This site poses a problem of mixed charge. The target, the product of uncultured bacterium extrachromosomal DNA RGI00347, offers a mostly helical surface where basic and acidic side chains sit close together, with small greasy patches between them. A binder has to answer each charge with its opposite, keep its own like charges away, and still fill the patches. Everything you will hear about structure or binding was computed from predicted models; nobody measured any of it.

Here is the target: MELSDVKDKQALSEQLERYSIIADQLADNIQDLGKLEIARDQIKDIETAKSMIYRASRTLSMVAEDLKED

And here is the antibody we began with, heavy chain then light: VH: EVQLQQSGPGLVKPSQTLSLTCAISGDSISSGGVHWNWIRQSPSRGLEWLGRTYYRSSRKNDYAVSVKSRITINPDTSKNQFSLQLNSVTPEDTAVYYCARMGDFDTDDDDDHDRGVWGQGTMVTVSS VL: QAVVTQPASVSGSPGQSITISCTGTSSAVGRVLYASWYQQHPGKAPKLIIYENDKKASGISYRFSGSKSGNTASLTISGLQAEDEANYYCSSDLRKGSFGGGTKVTVL

Structure prediction before any mutation:
């Protein structure tokens, strides 16, 4: 993605929403890794990272929504 | 400790406006990271989210599609409360109405012990 | 608007584990389910038990746990007790606070 392609608030909103969706999927994939038996001793830290990514995803989605309403 | 205290009449005639108020103690209606909601519950529809008000750079309101044409939620920052107005009611609007504090996702709020505090409920009957 | 669906009822004997499902119907393109769970005893307001799919609310018994796989969130109650007999609702933030239809849990 080139920054010059983000020409207005609508384009910014669409790009932030796209990254938000990617972050959702990343967090799901991280959660699945935490379910592995070999991850047992690290599951607490893995779940913390997953939660931080889900929250970042929701923040991006809310900013994208704010851009549409103004 | 956050508490929500509801008030308003329990009987409303058809075609009139249902009006309820939720008073907040222990938090501010202008706090970031939380949403202030109205939800109703009836035997036929279960729990039904009606709408919310919250502050995020400016005051925001969201309403459920099913009631969007008839609903208004008004914050009152000076009284630290928020109201529900539902116009043109019919007997199908008969329900227990709740206000509720719910968390926002863009803050680290694992320490928010008041995430999901609900008012006591107000039974509203719409009848002649 | 997105709707989540739950079974109408689930039952179990004291000491057993039960699981309640909450499946999202997709109307938000590409989003994953982000569920909360509420317990409601008769005549009382709903009480939050799980938020963000798998986090326990303050003061909630260790016997409650939440999880998510794909588009389905699950609430598991282990060591089932008579006081767990209640209605359980999931909600989703995908479409502005949708609630599921509720699941009545009966302890046999």
């Amino acid at each position: 993605m080139e920054l010059s392609d983000v020409k207005d608030k609508q384009a910014l909103s669409e790009q932030l929403e796209r990254y938000s969706i990617i972050a959702d999927q990343l967090a799901d994939n991280i959660q699945d890794l935490g379910k592995l038996e070999i991850a047992r001793d690290q599951i607490k830290d893995i779940e913390t990272a997953k939660s931080m990514i889900y929250r970042a995803s929701r923040t991006l989605s809310m900013v994208a929504e704010d851009l549409k309403e103004d | 400790e956050v508490q929500l205290q509801q008030s308003g009449p329990g009987l409303v005639k058809p075609s009139q406006t249902l009006s309820l108020t939720c008073a907040i103690s222990g938090d501010s209606i202008s706090s970031g990271g939380v949403h202030w909601n109205w939800i109703r519950q009836s035997p036929s529809r279960g729990l039904e989210w009606l709408g919310r008000t919250y502050y995020r750079s400016s005051r925001k309101n969201d309403y459920a599609v099913s009631v969007k044409s008839r609903i208004t939620i008004n914050p009152d920052t000076s009284k630290n409360q928020f109201s529900l107005q539902l116009n043109s009611v019919t007997p199908e609007d008969t329900a227990v109405y709740y206000c509720a504090r719910m968390g926002d996702f863009d803050t680290d709020d694992d320490d928010d012990h008041d995430r999901g505090v609900w008012g006591q409920g107000t039974m509203v009957t719409v009848s002649s | 608007q997105a709707v989540v669906t739950q079974p109408a009822s689930v039952s179990g004997s004291p000491g057993q584990s039960i699981t309640i499902s909450c499946t999202g119907t997709s109307s938000a393109v590409g989003r994953v389910l982000y569920a909360s769970w509420y317990q409601q005893h008769p005549g009382k307001a709903p009480k939050l038990i799980i938020y963000e799919n798998d986090k326990k609310a303050s003061g909630i018994s260790y016997r409650f746990s939440g999880s998510k796989s794909g588009n389905t969130a699950s609430l598991t109650i282990s060591g089932l007790q008579a006081e767990d007999e209640a209605n359980y609702y999931c909600s989703s933030d995908l479409r502005k606070g949708s609630f599921g239809g509720g699941t009545k849990v009966t302890v046999l």

Residues are numbered straight along each chain. In the starting model, the third heavy-chain loop (H3) aimed Asp108, Asp109 and Asp110 at the target's Arg55. In the first light-chain loop (L1), Arg31 paired with the target's Glu17 and Asp24. In the third (L3), light Asp93 paired with the target's Arg58.

### Trial 1: heavy R56S with light R31D

These edits removed one arginine from the second heavy loop (H2) and reversed a charge in L1. The mutant was predicted to hold the target far more loosely than the incumbent, which stayed. Heavy Arg56 had bridged to the target's Asp66 and lain against Met62. Light Arg31 had bridged to Glu17 and Asp24 and hydrogen-bonded to Ser20, Ser57 and Ser61. The mutant's model gave no trustworthy placement for either new residue. Plausibly, an aspartate facing those target acids was repelled, though the two edits came together.

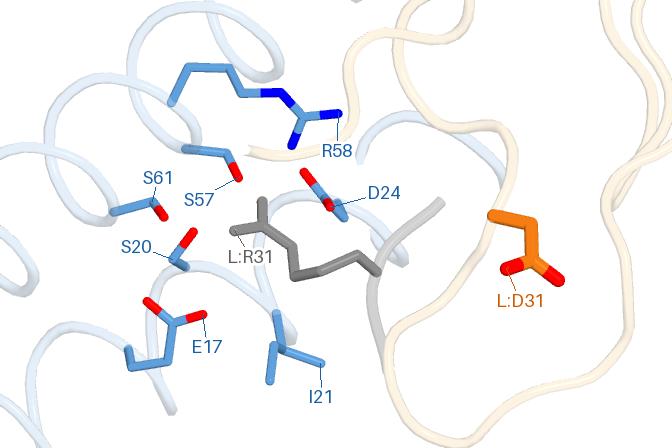
Light R31D laid onto the earlier design's pose, old side chain gray, new one orange, and target residues, including Glu17, Asp24 and Ser57, blue. Dashes in these pictures mark polar contacts in a single prediction; some don't hold up in repeat predictions, and the text doesn't count them.

### Trial 2: heavy R56K with light V32I

Both edits were conservative, one in H2 and one in L1. Seemingly, the mutant's modelled affinity was about the same as the incumbent's, and the incumbent stayed. Heavy Lys56 lost the contacts of Arg56 with Met62 and Asp66, and light Ile32 lost Val32's contacts with Asp24 and Asp28. Elsewhere, light Lys68 gained a salt bridge with the target's Asp24, while light Arg31 lost its own to that residue. Such trades may have roughly cancelled.

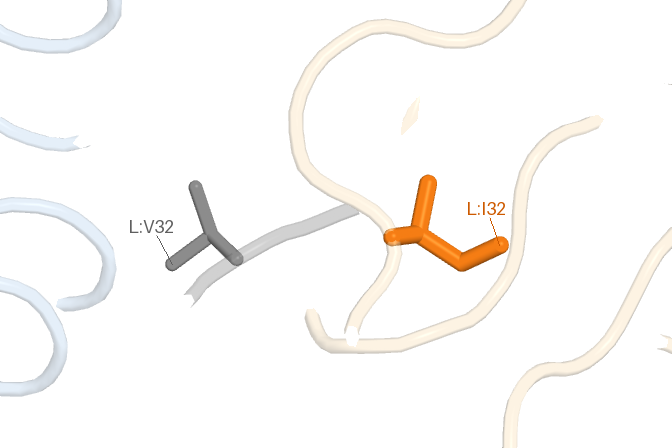
Light V32I, with the old binder laid onto the new pose and no target residue close enough to draw.

### Trial 3: heavy D106P with light D93L

Here one aspartate left H3 and another left L3. The short version: likely better binding, by prediction, so both edits were carried forward. Heavy Asp106 had rested on the target's Thr59 and Met62; Pro106 rested on Met62, Arg55 and Arg58. Light Asp93 gave up its salt bridge with Arg58, and Leu93 made only marginal contact there. Perhaps added nonpolar contact outweighed the lost charge pair, but the trial can't say which edit helped.

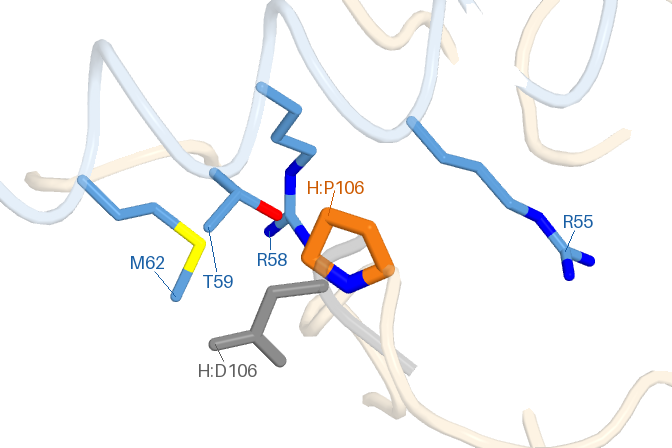
Heavy D106P beside the target's Arg55, Arg58, Thr59 and Met62.

### Trial 4: light Y34L with light L94T

The first edit replaced an aromatic ring in L1, the second a leucine in L3. As a variant of the incumbent, this mutant was computed to be a stronger binder, and both edits were kept. Tyr34 had packed against the target's Arg55 and Arg58; Leu34 covered both and Tyr54 too. Residue 94 made only slight contact before and after. Nearby, light Arg95 gained a salt bridge with the target's Asp66, and the backbone of light Leu93 hydrogen-bonded to Arg58. The compact leucine may have suited this patch, though the edits were not separated.

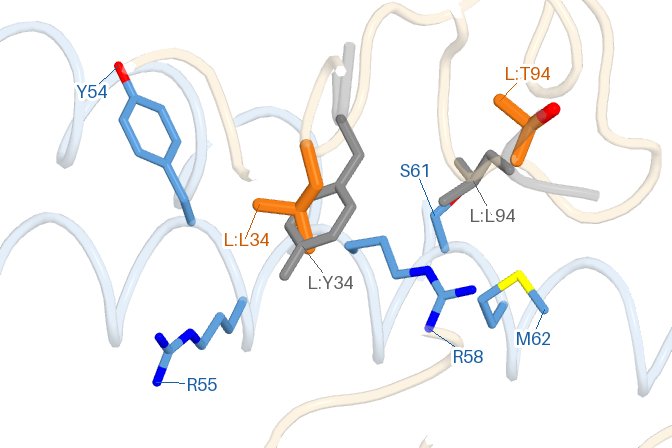
Light Y34L and L94T near the target's Tyr54, Arg55, Arg58, Ser61 and Met62.

### Trial 5: light L33F

This single edit put an aromatic ring in L1. It was predicted to leave the binder's hold looser than the incumbent's, and it was dropped. Leu33 had packed on the target's Arg58; Phe33 kept no steady contact. Heavy Lys60 gained a salt bridge with Asp66, but heavy Pro106 and light Leu34 both came away from Arg55. The likely reason is size: the bulkier ring was not accommodated where leucine had been.

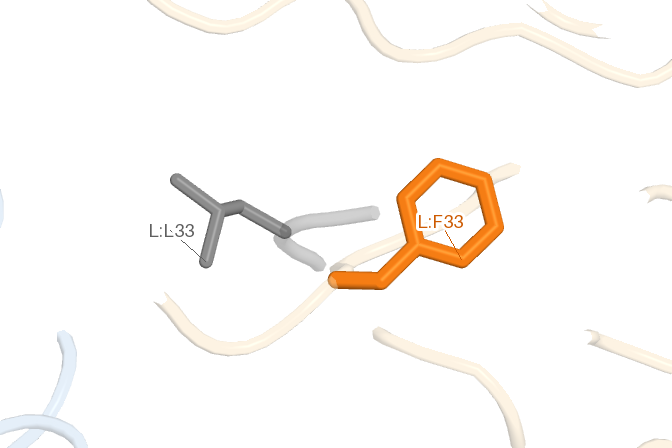
Light L33F, with the old binder laid onto the new pose and no target residue close enough to draw.

### Trial 6: light L33N with light N53F

One edit put a polar side chain in L1, the other a ring in the second light loop (L2). Seemingly, the mutant's predicted affinity was far lower than the incumbent's, which stayed. Yet Asn33 hydrogen-bonded to the target's Asp24 and touched Tyr54, while Phe53 packed on Gln31 and Tyr54. Against that, light Lys68 lost its salt bridge with Asp24, and light Asp54 came near Glu47, a like charge. These contacts don't account for so large a drop.

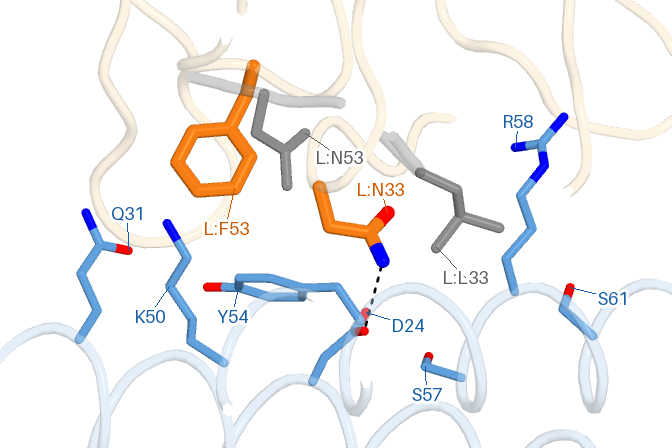
Light L33N and N53F among target residues including Asp24, Gln31, Tyr54 and Arg58.

### Trial 7: light G97I

This edit gave a bare glycine in L3 a branched, greasy side chain. The short version: likely better binding, as modelled, and Ile97 was carried forward. Neither Gly97 nor Ile97 touched the target steadily. The one recorded change was heavy Arg52 coming near the target's Arg58, a pairing of like charges that should hardly help. The contacts don't explain this gain.

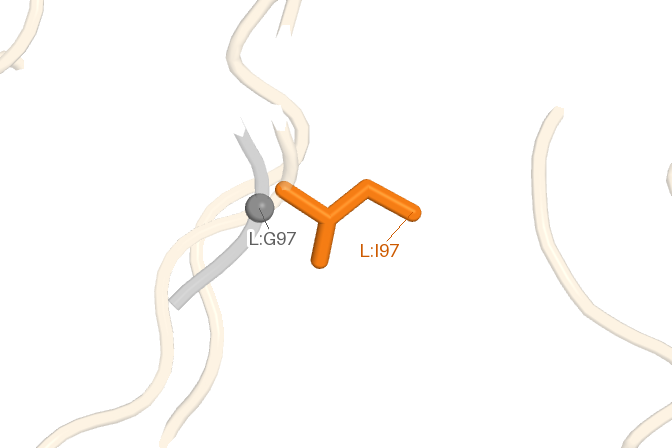
Light G97I, with no target residue close enough to draw.

### Trial 8: light L33F, on the new incumbent

The same edit as before was now tested alongside Ile97. As a variant of the incumbent, it was predicted to be a weaker binder, and it was dropped. Leu33's contact with the target's Arg58 vanished again, and this time the whole pose shifted. Heavy Tyr54 reached Met62 and heavy Lys60 bridged to Asp66, but heavy Asp104 lost its salt bridge with Arg58. Poor accommodation of the larger ring remained the simplest inference.

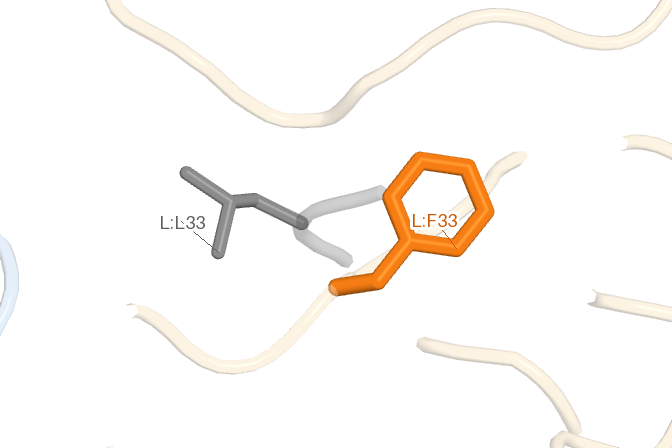
Light L33F on the later design, with the old binder laid onto the new pose and no target residue close enough to draw.

### Trial 9: light R31V with light D54Q

Each edit removed a charge, one in L1 and one in L2. The mutant was predicted to hold the target far more loosely than the incumbent, which stayed. Arg31 had bridged to the target's Glu17, hydrogen-bonded to Ser20 and Ser57, and lain against Ile21. Asp54 had bridged to Lys50. Neither replacement could be placed with confidence. Neither valine nor glutamine can form a salt bridge, which probably mattered, but the shares are unknown.

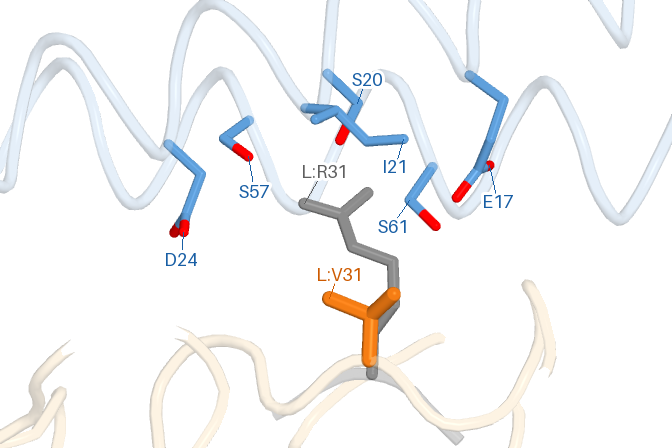
Light R31V laid onto the earlier design's pose, with target residues including Glu17, Ser20, Ile21 and Ser57.

### Trial 10: light V29Y with light L93Y

These edits added a tyrosine to L1 and another to L3. Seemingly, the mutant's computed affinity was far lower than the incumbent's, which stayed. Residue 29 made only faint contact either way, and Tyr93 kept the backbone hydrogen bond to the target's Arg58. The pose moved, however. Heavy Arg56 gained a salt bridge with Asp66, while heavy Asp104 lost its bridge to Arg58 and the backbone of heavy Thr107 lost its hydrogen bond to Arg55. The added bulk may have forced that shift.

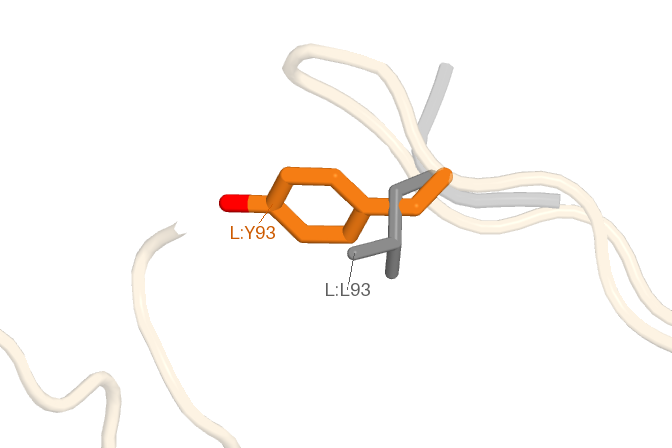
Light L93Y, with the old binder laid onto the new pose and no target residue close enough to draw.

### Trial 11: light R31K with light L93I

Both edits were close relatives of what they replaced. The short version: likely much worse binding, by prediction, and the incumbent stayed. Lys31 kept the positive charge but none of Arg31's steady contacts with Glu17, Ser20, Ile21 and Ser57. Ile93 packed on the target's Arg58 without the backbone hydrogen bond. The pose shifted, and light Leu33 and Leu34 lost contacts with Arg58 and Arg55. Positive charge alone was apparently not enough at position 31, though the partner edit clouds that reading.

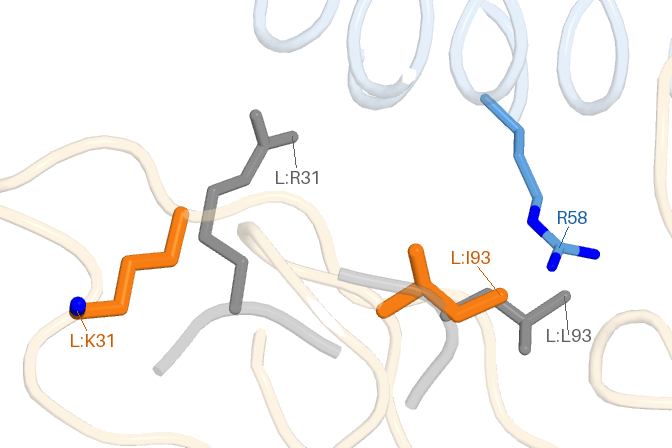
Light R31K and L93I, with the old binder laid onto the new pose and the target's Arg58 drawn.

### Trial 12: heavy T107V with light L34I

One edit fell in H3, the other in L1. As a variant of the incumbent, this mutant was modelled as a far weaker binder, and it was dropped. The backbone of Thr107 had hydrogen-bonded to the target's Arg55; Val107 made no steady contact. Leu34 had covered Tyr54, Arg55 and Arg58, whereas Ile34 kept only Tyr54. The pose shifted, and light Lys68 lost its salt bridge with Asp24. Lost cover over the two arginines may have contributed.

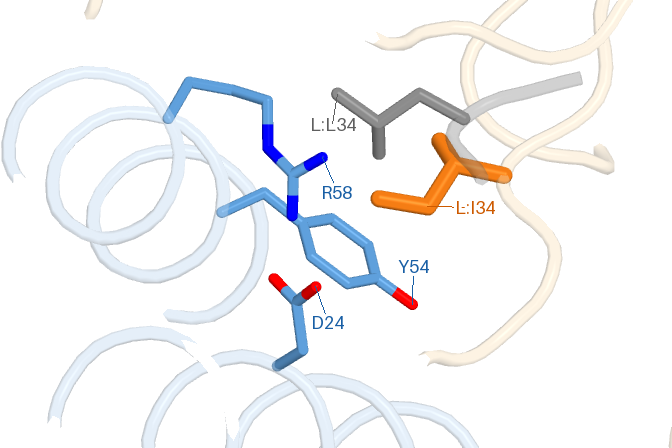
Light L34I, with the old binder laid onto the new pose and the target's Asp24, Tyr54 and Arg58 drawn.

### Trial 13: light L34A with light L93Y

The first edit shortened a side chain in L1; the second enlarged one in L3. The mutant was predicted to grip the target far more loosely than the incumbent, which stayed. Ala34 reached only Arg58, leaving the target's Tyr54 and Arg55. Tyr93 lost the backbone hydrogen bond to Arg58, and heavy Asp104 lost its salt bridge there. Alanine is probably too small to cover this patch, but Tyr93 may share the blame.

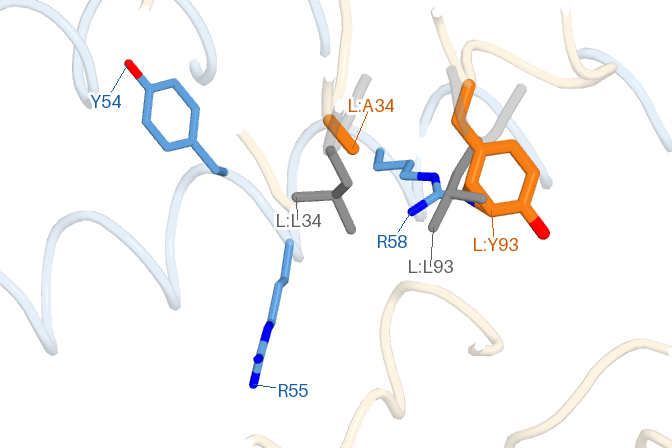
Light L34A and L93Y by the target's Tyr54, Arg55 and Arg58.

### Trial 14: heavy F105Y with light L93I

One edit added a hydroxyl to a ring in H3, and the other branched a side chain in L3. Seemingly, the mutant's predicted affinity was far lower than the incumbent's, which stayed. Locally, things looked fuller: Tyr105 packed on the target's Arg58, Thr59 and Met62, and Ile93 packed on Arg58 while keeping the backbone hydrogen bond. The losses were heavy Thr107's backbone hydrogen bond to Arg55 and light Leu34's contact with that residue. They hardly explain so large a drop.

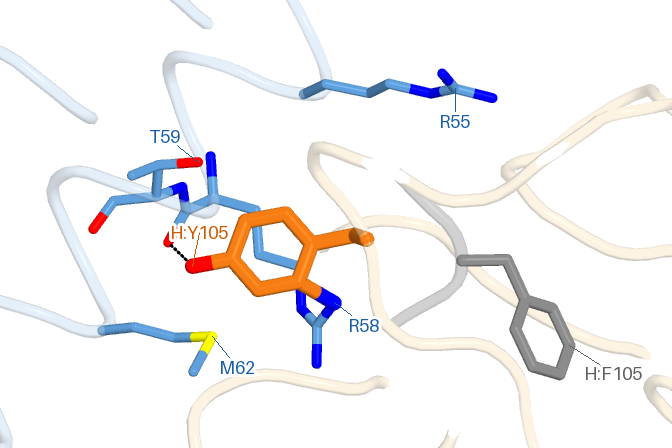
Heavy F105Y, with the old binder laid onto the new pose and the target's Arg55, Arg58, Thr59 and Met62 drawn.

### Trial 15: light L93F with light R95Y

Both edits placed rings in L3. The short version: likely worse binding, as computed, and the incumbent stayed. Phe93 kept the backbone hydrogen bond and packed on the target's Arg58. Tyr95 still touched Met62 and Glu65 but lost Arg95's salt bridge with Asp66. The pose shifted too, and heavy Asp104 let go of Arg58. Losing a positive charge beside target acids is one plausible cause.

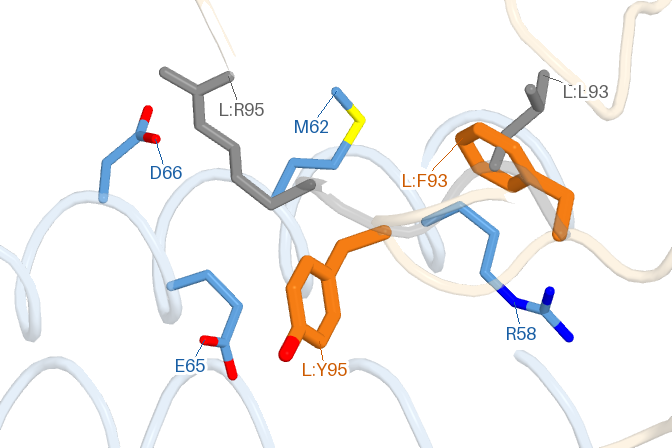
Light L93F and R95Y near the target's Arg58, Met62, Glu65 and Asp66.

### Trial 16: heavy R52N with light L34A

One edit removed a positive charge from H2, and the other shortened L1's leucine again. As a variant of the incumbent, this mutant was predicted to be a far weaker binder, and it was dropped. Asn52 ended the crowding of heavy Arg52 against the target's Arg58, which ought to have helped. But Ala34 again touched only Arg58, and heavy Asp104 lost its salt bridge there. Alanine's small size is a reasonable suspect, not a proven one.

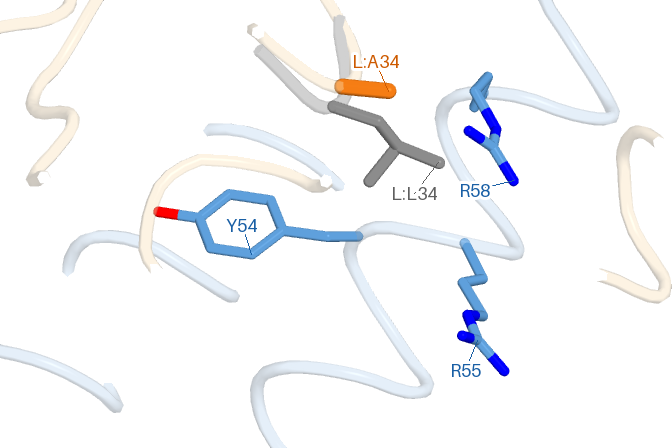
Light L34A beside the target's Tyr54, Arg55 and Arg58.

### Trial 17: light V29M with light L33M

Both edits put flexible methionines in L1. The mutant was predicted to leave the binder's hold far looser than the incumbent's, and the incumbent stayed. Residue 29 again made only faint contact. Met33 lost Leu33's packing on the target's Arg58. The pose shifted, costing heavy Asp104's bridge to Arg58 and heavy Thr107's backbone hydrogen bond to Arg55. Methionine's flexibility may have made it a poor stand-in for leucine, but the edits were not separated.

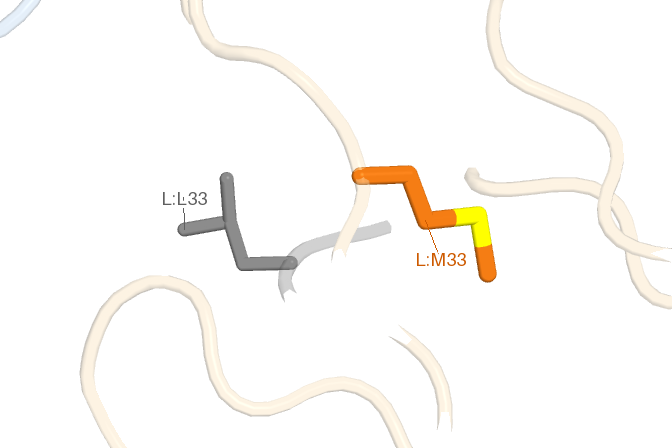
Light L33M, with the old binder laid onto the new pose and no target residue close enough to draw.

### Trial 18: light L33I with light R95Y

The first edit reshaped the L1 leucine, and the second put a tyrosine in L3. Seemingly, the mutant's modelled affinity was lower than the incumbent's, which stayed. Ile33 touched the target's Tyr54, Ser57 and Arg58, more than Leu33 had. Tyr95 hydrogen-bonded to Asp66 and Glu69, but being neutral it could not replace Arg95's salt bridge with Asp66. That loss may have counted, as may the loss of heavy Thr107's backbone hydrogen bond to Arg55.

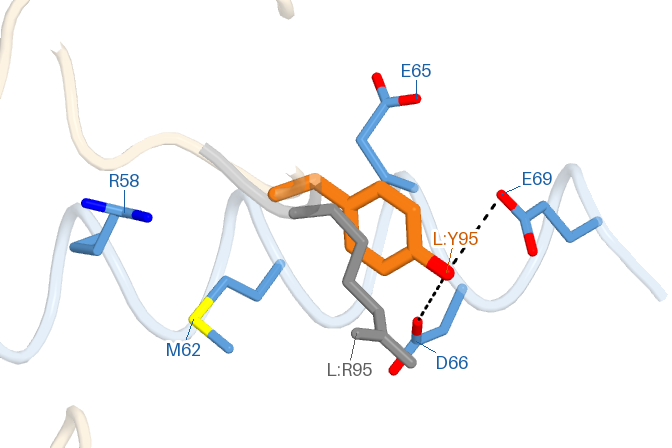
Light R95Y near the target's Arg58, Met62, Glu65, Asp66 and Glu69.

### What this target wants from a binder

The best design overall was the incumbent from the G97I trial. It carried heavy D106P with light Y34L, D93L, L94T and G97I, and was predicted to bind far better than the start, through an interface modelled with moderate confidence.

Its sequence, heavy then light: VH: EVQLQQSGPGLVKPSQTLSLTCAISGDSISSGGVHWNWIRQSPSRGLEWLGRTYYRSSRKNDYAVSVKSRITINPDTSKNQFSLQLNSVTPEDTAVYYCARMGDFPTDDDDDHDRGVWGQGTMVTVSS VL: QAVVTQPASVSGSPGQSITISCTGTSSAVGRVLLASWYQQHPGKAPKLIIYENDKKASGISYRFSGSKSGNTASLTISGLQAEDEANYYCSSLTRKISFGGGTKVTVL

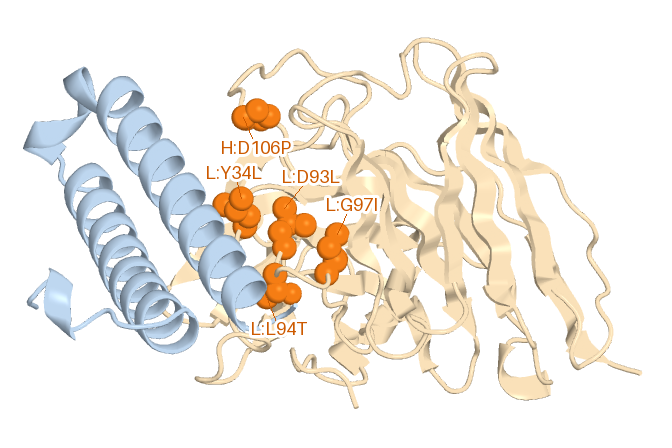
The whole final complex, target pale blue and binder pale orange, with side chains that differ from the start shown as orange spheres.

The predictions favored a long, positive arginine at light 31, facing the target's Glu17 and its serines. Aspartate, valine and lysine all fared far worse there, each beside another edit. Light 95 also favored arginine, next to Asp66; tyrosine fell short twice, both times in company.

Between the charges, the predictions favored leucine. At light 33 the evidence was cleanest, since phenylalanine alone did worse on two backgrounds. At light 34, leucine arrived in a winning pair, and mutants with isoleucine or alanine there fell far behind. Light Leu93 also outlasted tyrosine, isoleucine and phenylalanine, always in paired trials. Heavy Pro106 came in with Leu93, so its own share is unknown. Light Ile97 helped on its own, for reasons the contacts don't show.

The target's basic residues wanted acids. In the final model, heavy Asp104 met Arg58, light Glu52 met Arg55 and light Asp54 met Lys50. Not every acid was needed, as the loss of light Asp93 showed. What the predictions advise against is an acid at light 31, a phenylalanine at light 33, and, less certainly, trimming light 34 or neutralizing light 95. A fuller list of contacts was no guarantee either: several mutants gained contacts and were still predicted to bind worse.